The binder in this example covers one edge of a peptidase inhibitor family I36 protein from Streptomyces. The surface consists of a β-strand, whose backbone is available for pairing, and the long loop that follows it, which offers a mixture of hydrophobic side chains and exposed backbone groups. The binder is a 64-residue miniprotein. All structures and effects described here come from computation, and none has been confirmed by experiment.

Target sequence: MRNIPLRTITFGAAFSAALTLTLSGTAQADGDGDCTDTGNICVYDGTEWGATGGHYDLNDPHSSLAGLDWIGGGTGDVNDDISSMAVRGPYTSCIGFVFWKDTGYSGAWKLGFSYNASPASLDGTIYNNAISSFKKDC

Starting binder sequence: QLPKEMKKDTLYVLREGNTFFVYRGDRIMLFVAEEEEPDEASVVALWKSMPNPETGERYKVVVL

In silico complex, binder last:
């Protein structure tokens, strides 16, 4: 049992049950800007984990990163603009964060990071500003 | 083959076919799978940028 179930504890009245469902629905939200959520990996426009640019918190599969606008800085979207990444929150049992060069989980290369990897810079590599899709390999 | 005694300040890069595996001790930290010609220089540069979470210092990188 590696991942925590989305279902949570009920607090009695039907009102509490509706609130519980709301909390379960937000556990996997991408793009709320909170890099500390469990199971997220944050990607950054700038090197050094967003020292001068925006960030974006990833969890759900994205066959295209286009249209995921940078949060807290930077311009444009995440697509072809990632220069660093890190896991900032609690780890899960998920064993890899996978990034592909092209949309549709395809292209000339892919990178798989374990949950305790946090490269500060893709600068000077073929991977810099070149990532177009993401999903976790769990 | 991984060395019998691996340094704690060092990441080890092992290529098998078109895939790079990067190890800290006996744990895989990353794989890079390339369809055609692997770019070892990019793998090395990427991992030289990673700080050791225990010390805050950047890793040395050794290609096996």
């Amino acid at each position: 049992m590696r991942n925590i179930p989305l279902r949570t504890i009920t607090f009695g009245a039907a009102f509490s049950a509706a609130l519980t469902l709301t909390l379960s629905g937000t556990a996997q939200a991408d793009g709320d800007g909170d890099c500390t959520d469990t199971g997220n990996i944050c990607v950054y426009d700038g090197t050094e984990w967003g020292a001068t640019g925006g960030h974006y918190d990833l969890n759900d599969p994205h066959s295209s990163l286009a249209g995921l606008d940078w949060i807290g800085g930077g311009t444009g979207d995440v697509n072809d603009d990632i220069s660093s990444m890190a896991v900032r929150g609690p780890y899960t049992s998920c064993i890899g964060f996978v990034f592909w060069k092209d949309t549709g989980y395809s292209g000339a290369w892919k990178l798989g990071f374990s949950y305790n990897a946090s490269p500060a810079s893709l600068d000077g590599t073929i991977y810099n500003n070149a990532i177009s899709s993401f999903k976790k390999d769990c | 083959q991984l060395p019998k005694e691996m340094k704690k300040d060092t990441l080890y890069v092992l290529r098998e076919g078109n895939t790079f595996f990067v190890y800290r001790g006996d744990r895989i930290m990353l794989f890079v799978a390339e369809e055609e010609e692997p770019d070892e220089a990019s793998v090395v540069a990427l991992w030289k940028s990673m700080p050791n979470p225990e010390t805050g210092e950047r890793y040395k990188v050794v290609v096996l």

At the start, the binder's third strand and the residue just before it pair with the target through backbone hydrogen bonds: binder M29, F31, A33 and E35 meet target S114, G112, K110 and A108, respectively. The binder's helix lays S42, L46 and S49 against the target loop, and binder R58 forms a salt bridge with target E48. Each trial makes substitutions in the reference, the best design so far, and is compared with it.

Trial 1 makes I28V+S42E+A45N, and computed binding goes down. Binder E42 keeps the serine's hydrogen bond to the backbone of target I126 but no longer packs against target Y127. Binder D39 also loses target I126, and binder L46 loses target F113. Since positions 28 and 45 had little contact to lose, the larger, charged side chain at 42 may be unsettling the helix.

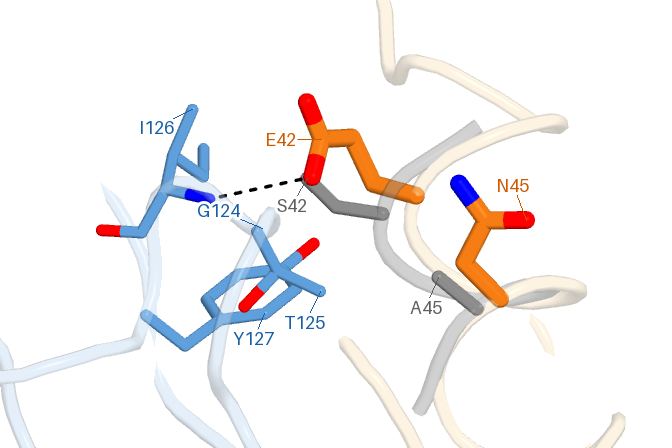
S42E and A45N beside target G124, T125, I126 and Y127, with old side chains in gray, new ones in orange and target residues in blue. Here and below, any dashes link polar atoms that lie close in one sampled model; the text counts only contacts that most of the models share.

In trial 2, A45K+P51W outperforms the reference in silico. Where alanine only grazed target T125, the long lysine on the helix lies against target G124 and T125 and hydrogen bonds to the G124 backbone. In the following loop, binder W51 keeps contact with target W49 and adds a backbone hydrogen bond to target S118, plausibly because it has the amide hydrogen that proline lacks. Either change could contribute, and both enter the new reference.

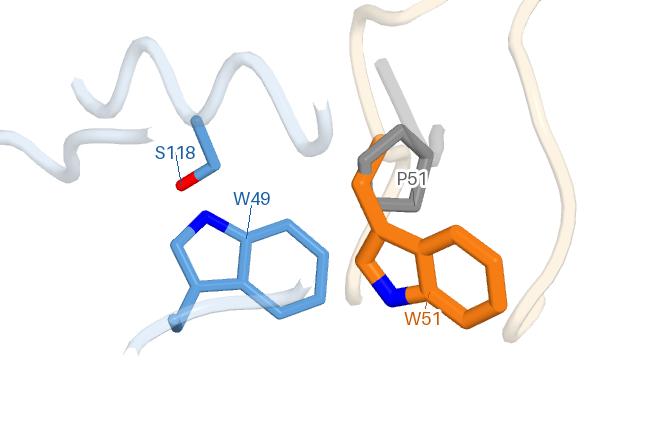
P51W beside target W49 and S118.

Trial 3, W47H+W51P+V62E, is predicted to be beneficial. The restored proline gives up the backbone hydrogen bond but packs against both target W49 and S118. Positions 47, in the helix, and 62, in the fourth strand, make no steady target contact before or after. The notable change is that the strand pairing slides by one residue: binder L30 now pairs with target S114 and binder V32 with target G112, while binder F31 gains target F113. The contacts do not reveal which substitution causes this shift in register. All three are carried forward as the reference.

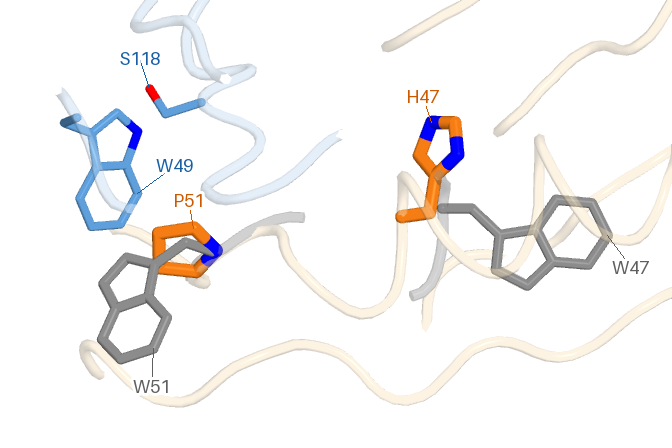
W51P and W47H, with target W49 and S118.

With E34D+M50L+P51A in trial 4, computed binding goes down sharply. Binder E34 had both a backbone hydrogen bond and a salt bridge with target K110, and the shorter aspartate keeps neither. Binder M50 spanned target A117, S118 and P119, whereas leucine reaches only P119. Binder A51 gains a backbone bond to target S118, but the binder moves and loses strand pairing at positions 30 and 32.

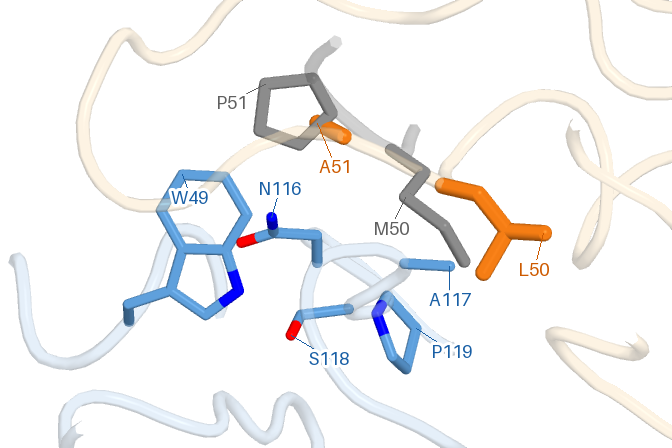
M50L and P51A near target W49, A117, S118 and P119.

Trial 5, I28N+V32Y+K45A, is predicted to be neutral. Binder Y32 retains the backbone bond to target G112 and adds packing there, while loop position 28 loses only a glancing contact with target Y115. Binder A45 gives up the lysine's packing on target G124 and T125. These changes may be individually small or may cancel, and the reference stays.

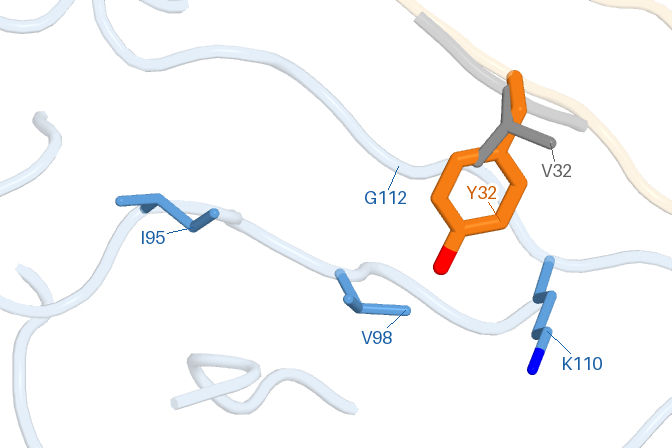
V32Y near target V98, K110 and G112.

F31V+D39L, in trial 6, underperforms by a wide margin in silico. The ring of binder F31 lay against target L111 and F113. Valine loses that packing and pairs with target G112 as the strand slips back toward its starting register. Loop position 39 touches target I126 as either aspartate or leucine, so the missing ring is the likelier cause.

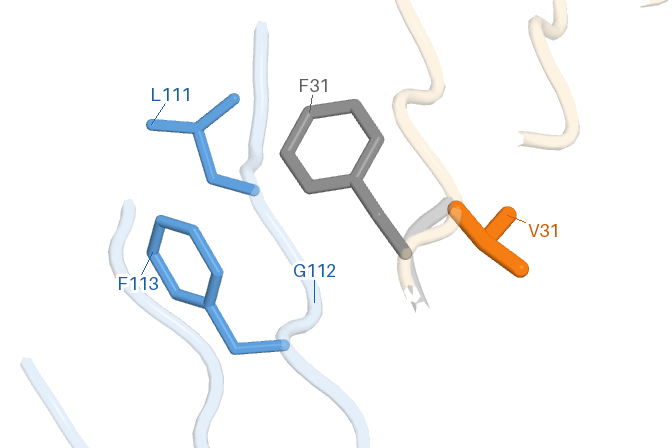
F31V beside target L111, G112 and F113.

Computed binding also goes down in trial 7, with F31N+L46V. The polar N31 touches target F113 but not L111. On the helix, binder L46 sat among target F113, P119, L122 and Y127, and the shorter valine trades P119 for T125. Both substitutions remove nonpolar surface from a hydrophobic patch, which probably accounts for the decline.

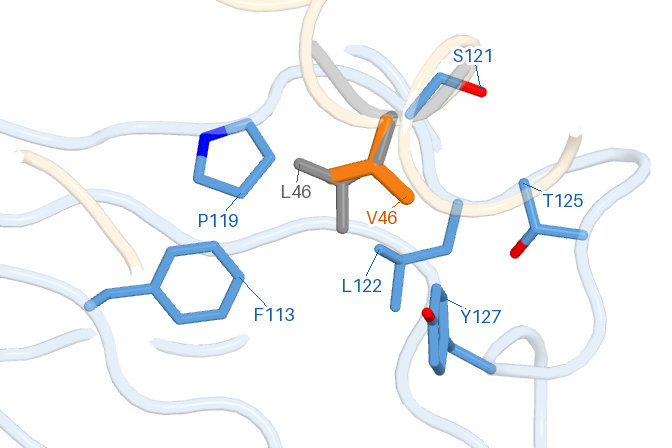
L46V among target F113, P119, L122, T125 and Y127.

Trial 8 combines R24H+S42Y+P51L and is predicted to be strongly deleterious. Binder Y42 spreads across target G124 to Y127 but loses the serine's hydrogen bond to the I126 backbone. Binder L51 keeps target W49 and loses S118, and position 24 loses its faint contacts with target Y115 and N116. A bulkier side chain can touch more residues without making a better design.

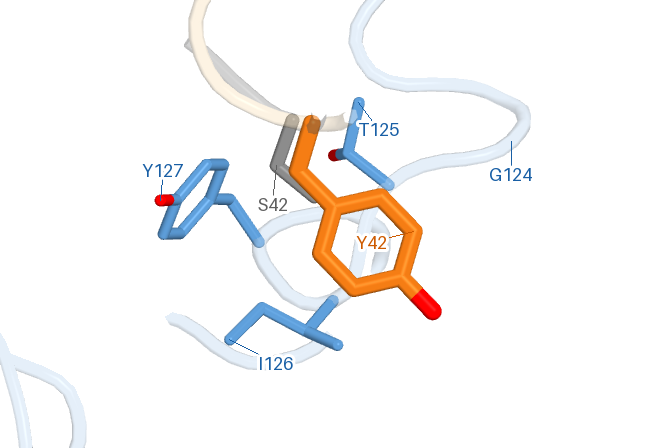
S42Y against target G124, T125, I126 and Y127.

In trial 9, M29L+R58E makes computed binding go down steeply. Reversing the charge at binder loop position 58 removes the salt bridge to target E48 and could introduce repulsion. Binder L29 pairs with target S114 and packs against A117, but the binder shifts and its strand returns to the starting register. Either disturbance could be responsible.

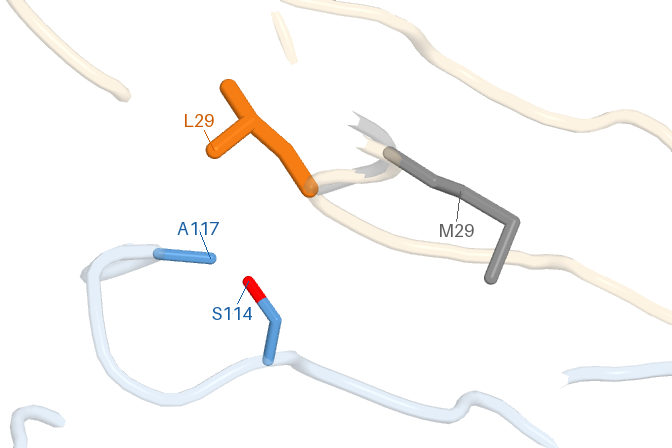
M29L near target S114 and A117, with the old binder superimposed on the new pose.

Trial 10, L30F+F31Y+E36M, underperforms in silico. Binder F30 loses the backbone bond to target S114, and binder M36 loses the one to target A108, so the pairing frays at both ends. Binder Y31 still packs against target L111 and F113, and its contacts give no reason to blame the added hydroxyl.

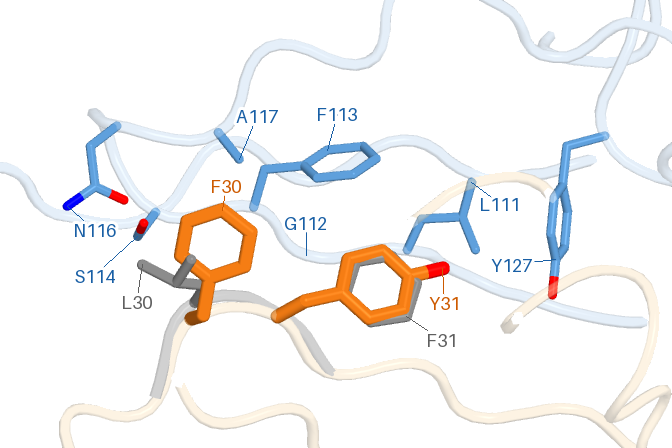
L30F and F31Y near target L111, G112, F113 and S114, with the old binder superimposed on the new pose.

F31H+P51S is predicted to be deleterious in trial 11. The smaller, more polar ring of binder H31 keeps target F113 but loses L111, as asparagine did. Binder S51 only brushes target W49 and S118, where proline packed against both. Two nonpolar contacts thin out together, so their costs cannot be separated.

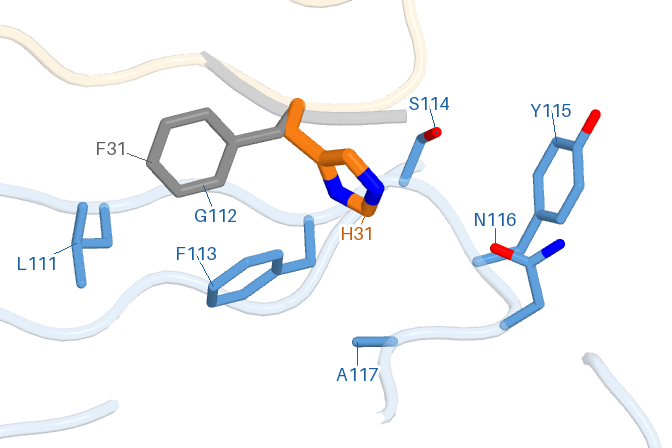
F31H near target L111, G112 and F113.

Trial 12 changes three helix residues, K45T+L46I+S49W, and computed binding goes down markedly. Binder T45 no longer reaches target G124, and the β-branched I46 loses target F113 and P119. Binder S49 had hydrogen bonded through its side chain to the backbone of target A120 and S121, and tryptophan keeps only the backbone-to-backbone bond with A120. This close approach to the loop appears to suit a small hydroxyl side chain.

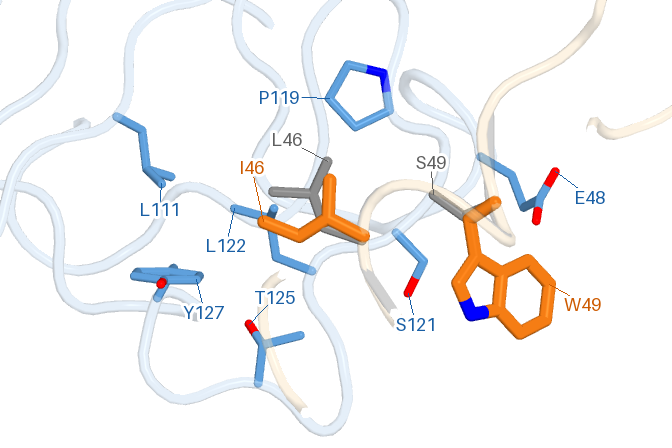
L46I and S49W near target P119, S121, L122 and Y127.

In trial 13, L30F+S42V+L46F underperforms badly in silico. Binder V42 has no hydroxyl and loses the bond to target I126, and binder F46 loses target Y127. Binder F30 packs against target F113 in place of pairing with S114. The binder shifts, and strand bonds to target G112 and K110 also break, suggesting that the added rings do not fit the existing arrangement.

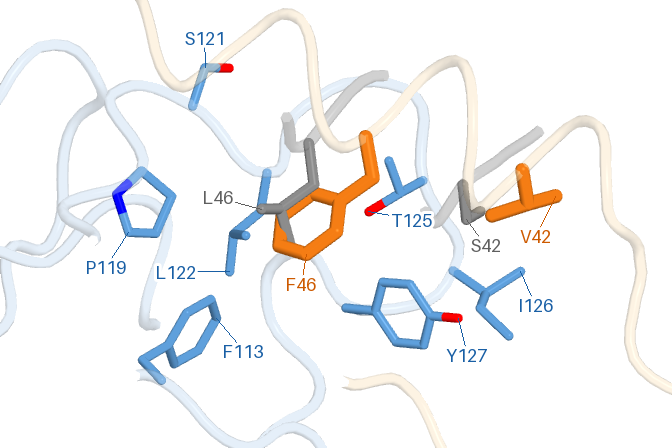
L46F and S42V near target F113, P119, L122, I126 and Y127.

Trial 14, E35D+K45N, is predicted to be deleterious. Binder E35 reached from the strand to pack against target W109 and Y127 and hydrogen bond to Y127. Aspartate, with the same charge but one methylene fewer, only grazes target A108, so reach seems to matter. Binder N45 exchanges the lysine's packing for a hydrogen bond to the target G124 backbone, and the binder shifts.

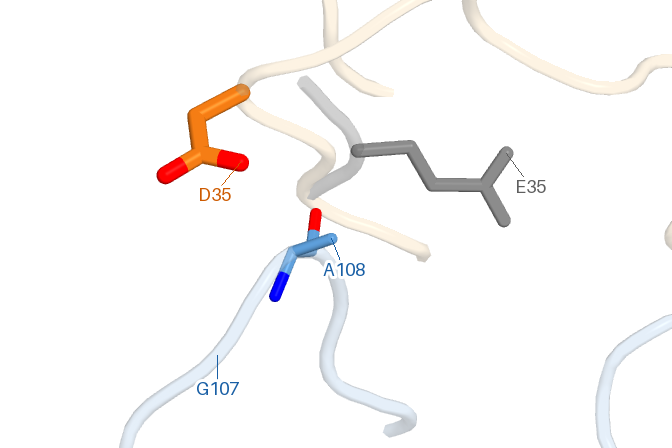
E35D near target G107 and A108, with the old binder superimposed on the new pose.

Computed binding goes down with I28L+L30N+S42K in trial 15. Binder L28 gains target I95, and binder N30 bonds to the target S114 backbone through its side chain, but the strand bonds from binder V32 and E34 are lost. Binder K42 gives up both the hydrogen bond to target I126 and the packing on Y127. The new contacts apparently fail to compensate.

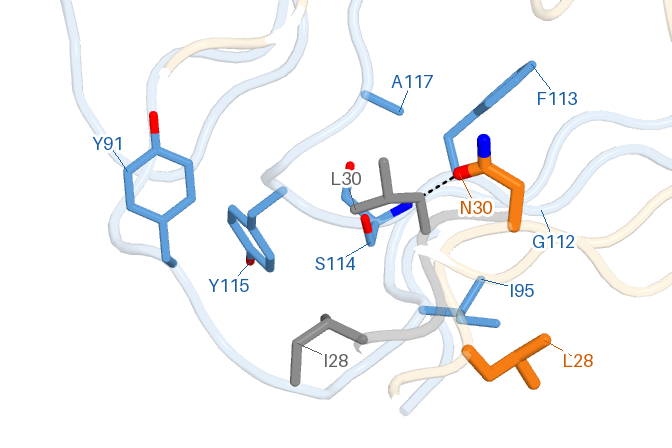
L30N and I28L near target I95, F113 and S114.

Trial 16, I28N+V32Y, leaves computed binding about unchanged, and the reference stays. Again binder N28 makes no steady contact, and binder Y32 keeps its backbone bond to target G112. This design differs from that of trial 5 only in retaining K45, so the lysine seems to contribute little in this background.

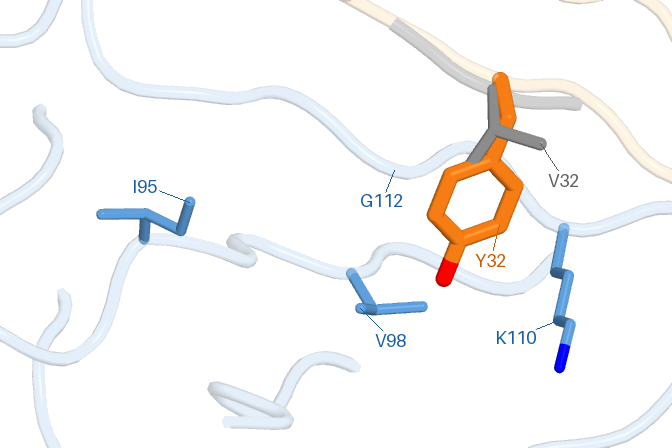
V32Y near target V98, K110 and G112.

In trial 17, F31D+D39W+V43L is predicted to be highly deleterious. Binder D31 puts a charge where a ring met target L111 and F113, and makes only slight contact with G112. Three backbone bonds along the strand disappear. Binder W39 still packs against target I126 and helix position 43 remains marginal, which points to position 31 as the main suspect.

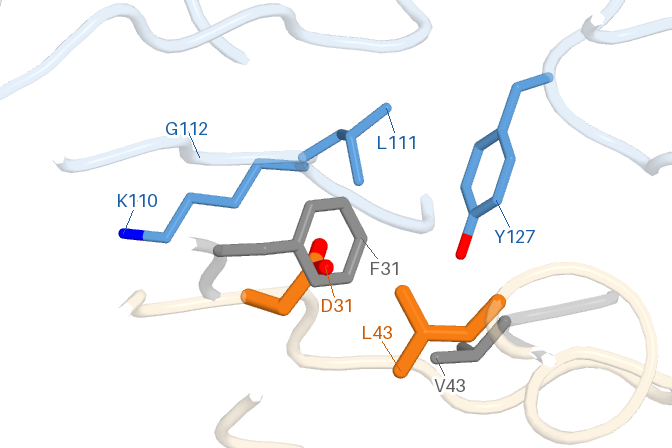
F31D and V43L near target K110, L111, G112 and Y127, with the old binder superimposed on the new pose.

Trial 18, E34Y+E35K+S42H, underperforms greatly in silico. The salt bridge to target K110 is gone. Binder Y34 takes over the contacts with target W109 and Y127, and binder K35 pairs with A108, as in the starting register. Binder F31 loses target L111 and F113. Because binder H42 preserves the bond to target I126, the disrupted strand is the more likely explanation.

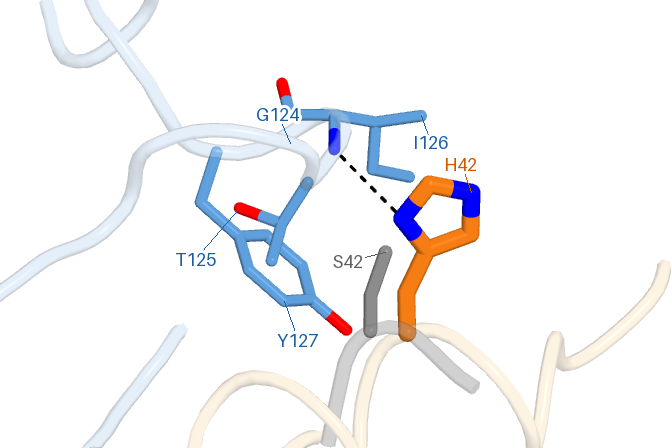
S42H beside target G124, T125, I126 and Y127.

The best design overall is that of trial 3. It differs from the start by A45K+W47H+V62E, its computed binding is far better, and its interface is predicted with confidence.

Final binder sequence: QLPKEMKKDTLYVLREGNTFFVYRGDRIMLFVAEEEEPDEASVVKLHKSMPNPETGERYKVEVL

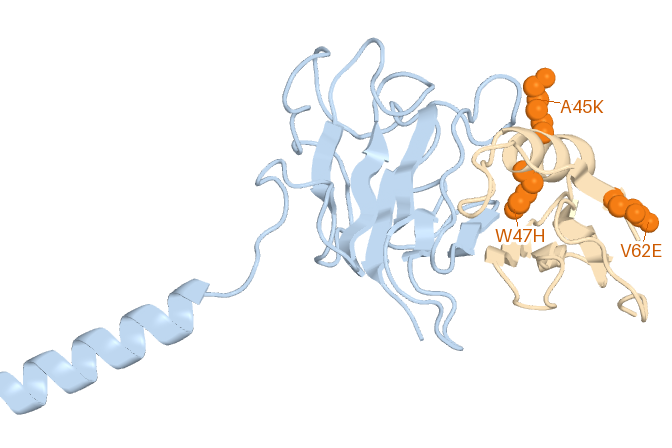
The final complex, with the target in pale blue, the binder in pale orange and the side chains that differ from the start as orange spheres.

Against this target, the predictions favor a strand whose positions 30, 32, 34 and 36 pair with target S114, G112, K110 and A108. That register places binder F31 against target L111 and F113 and lets two full-length glutamates reach their partners, E34 to target K110 and E35 to target W109 and Y127. On the helix, they favor leucine at 46 for the hydrophobic patch, flanked by serines at 42 and 49 that hydrogen bond to the target loop's backbone. Beyond the helix, binder M50 and P51 supply nonpolar packing, and R58 supplies a positive charge for target E48. Positions 28, 32 and 45 appear more tolerant.

Substitutions always came in groups, so most single-position preferences are inferences. With that caution, the predictions argue against small or polar residues at 31, bulkier residues at 42 and 49, reshaping the leucine at 46, shortening the two glutamates, a negative charge at 58, and changes that pull the strand out of register.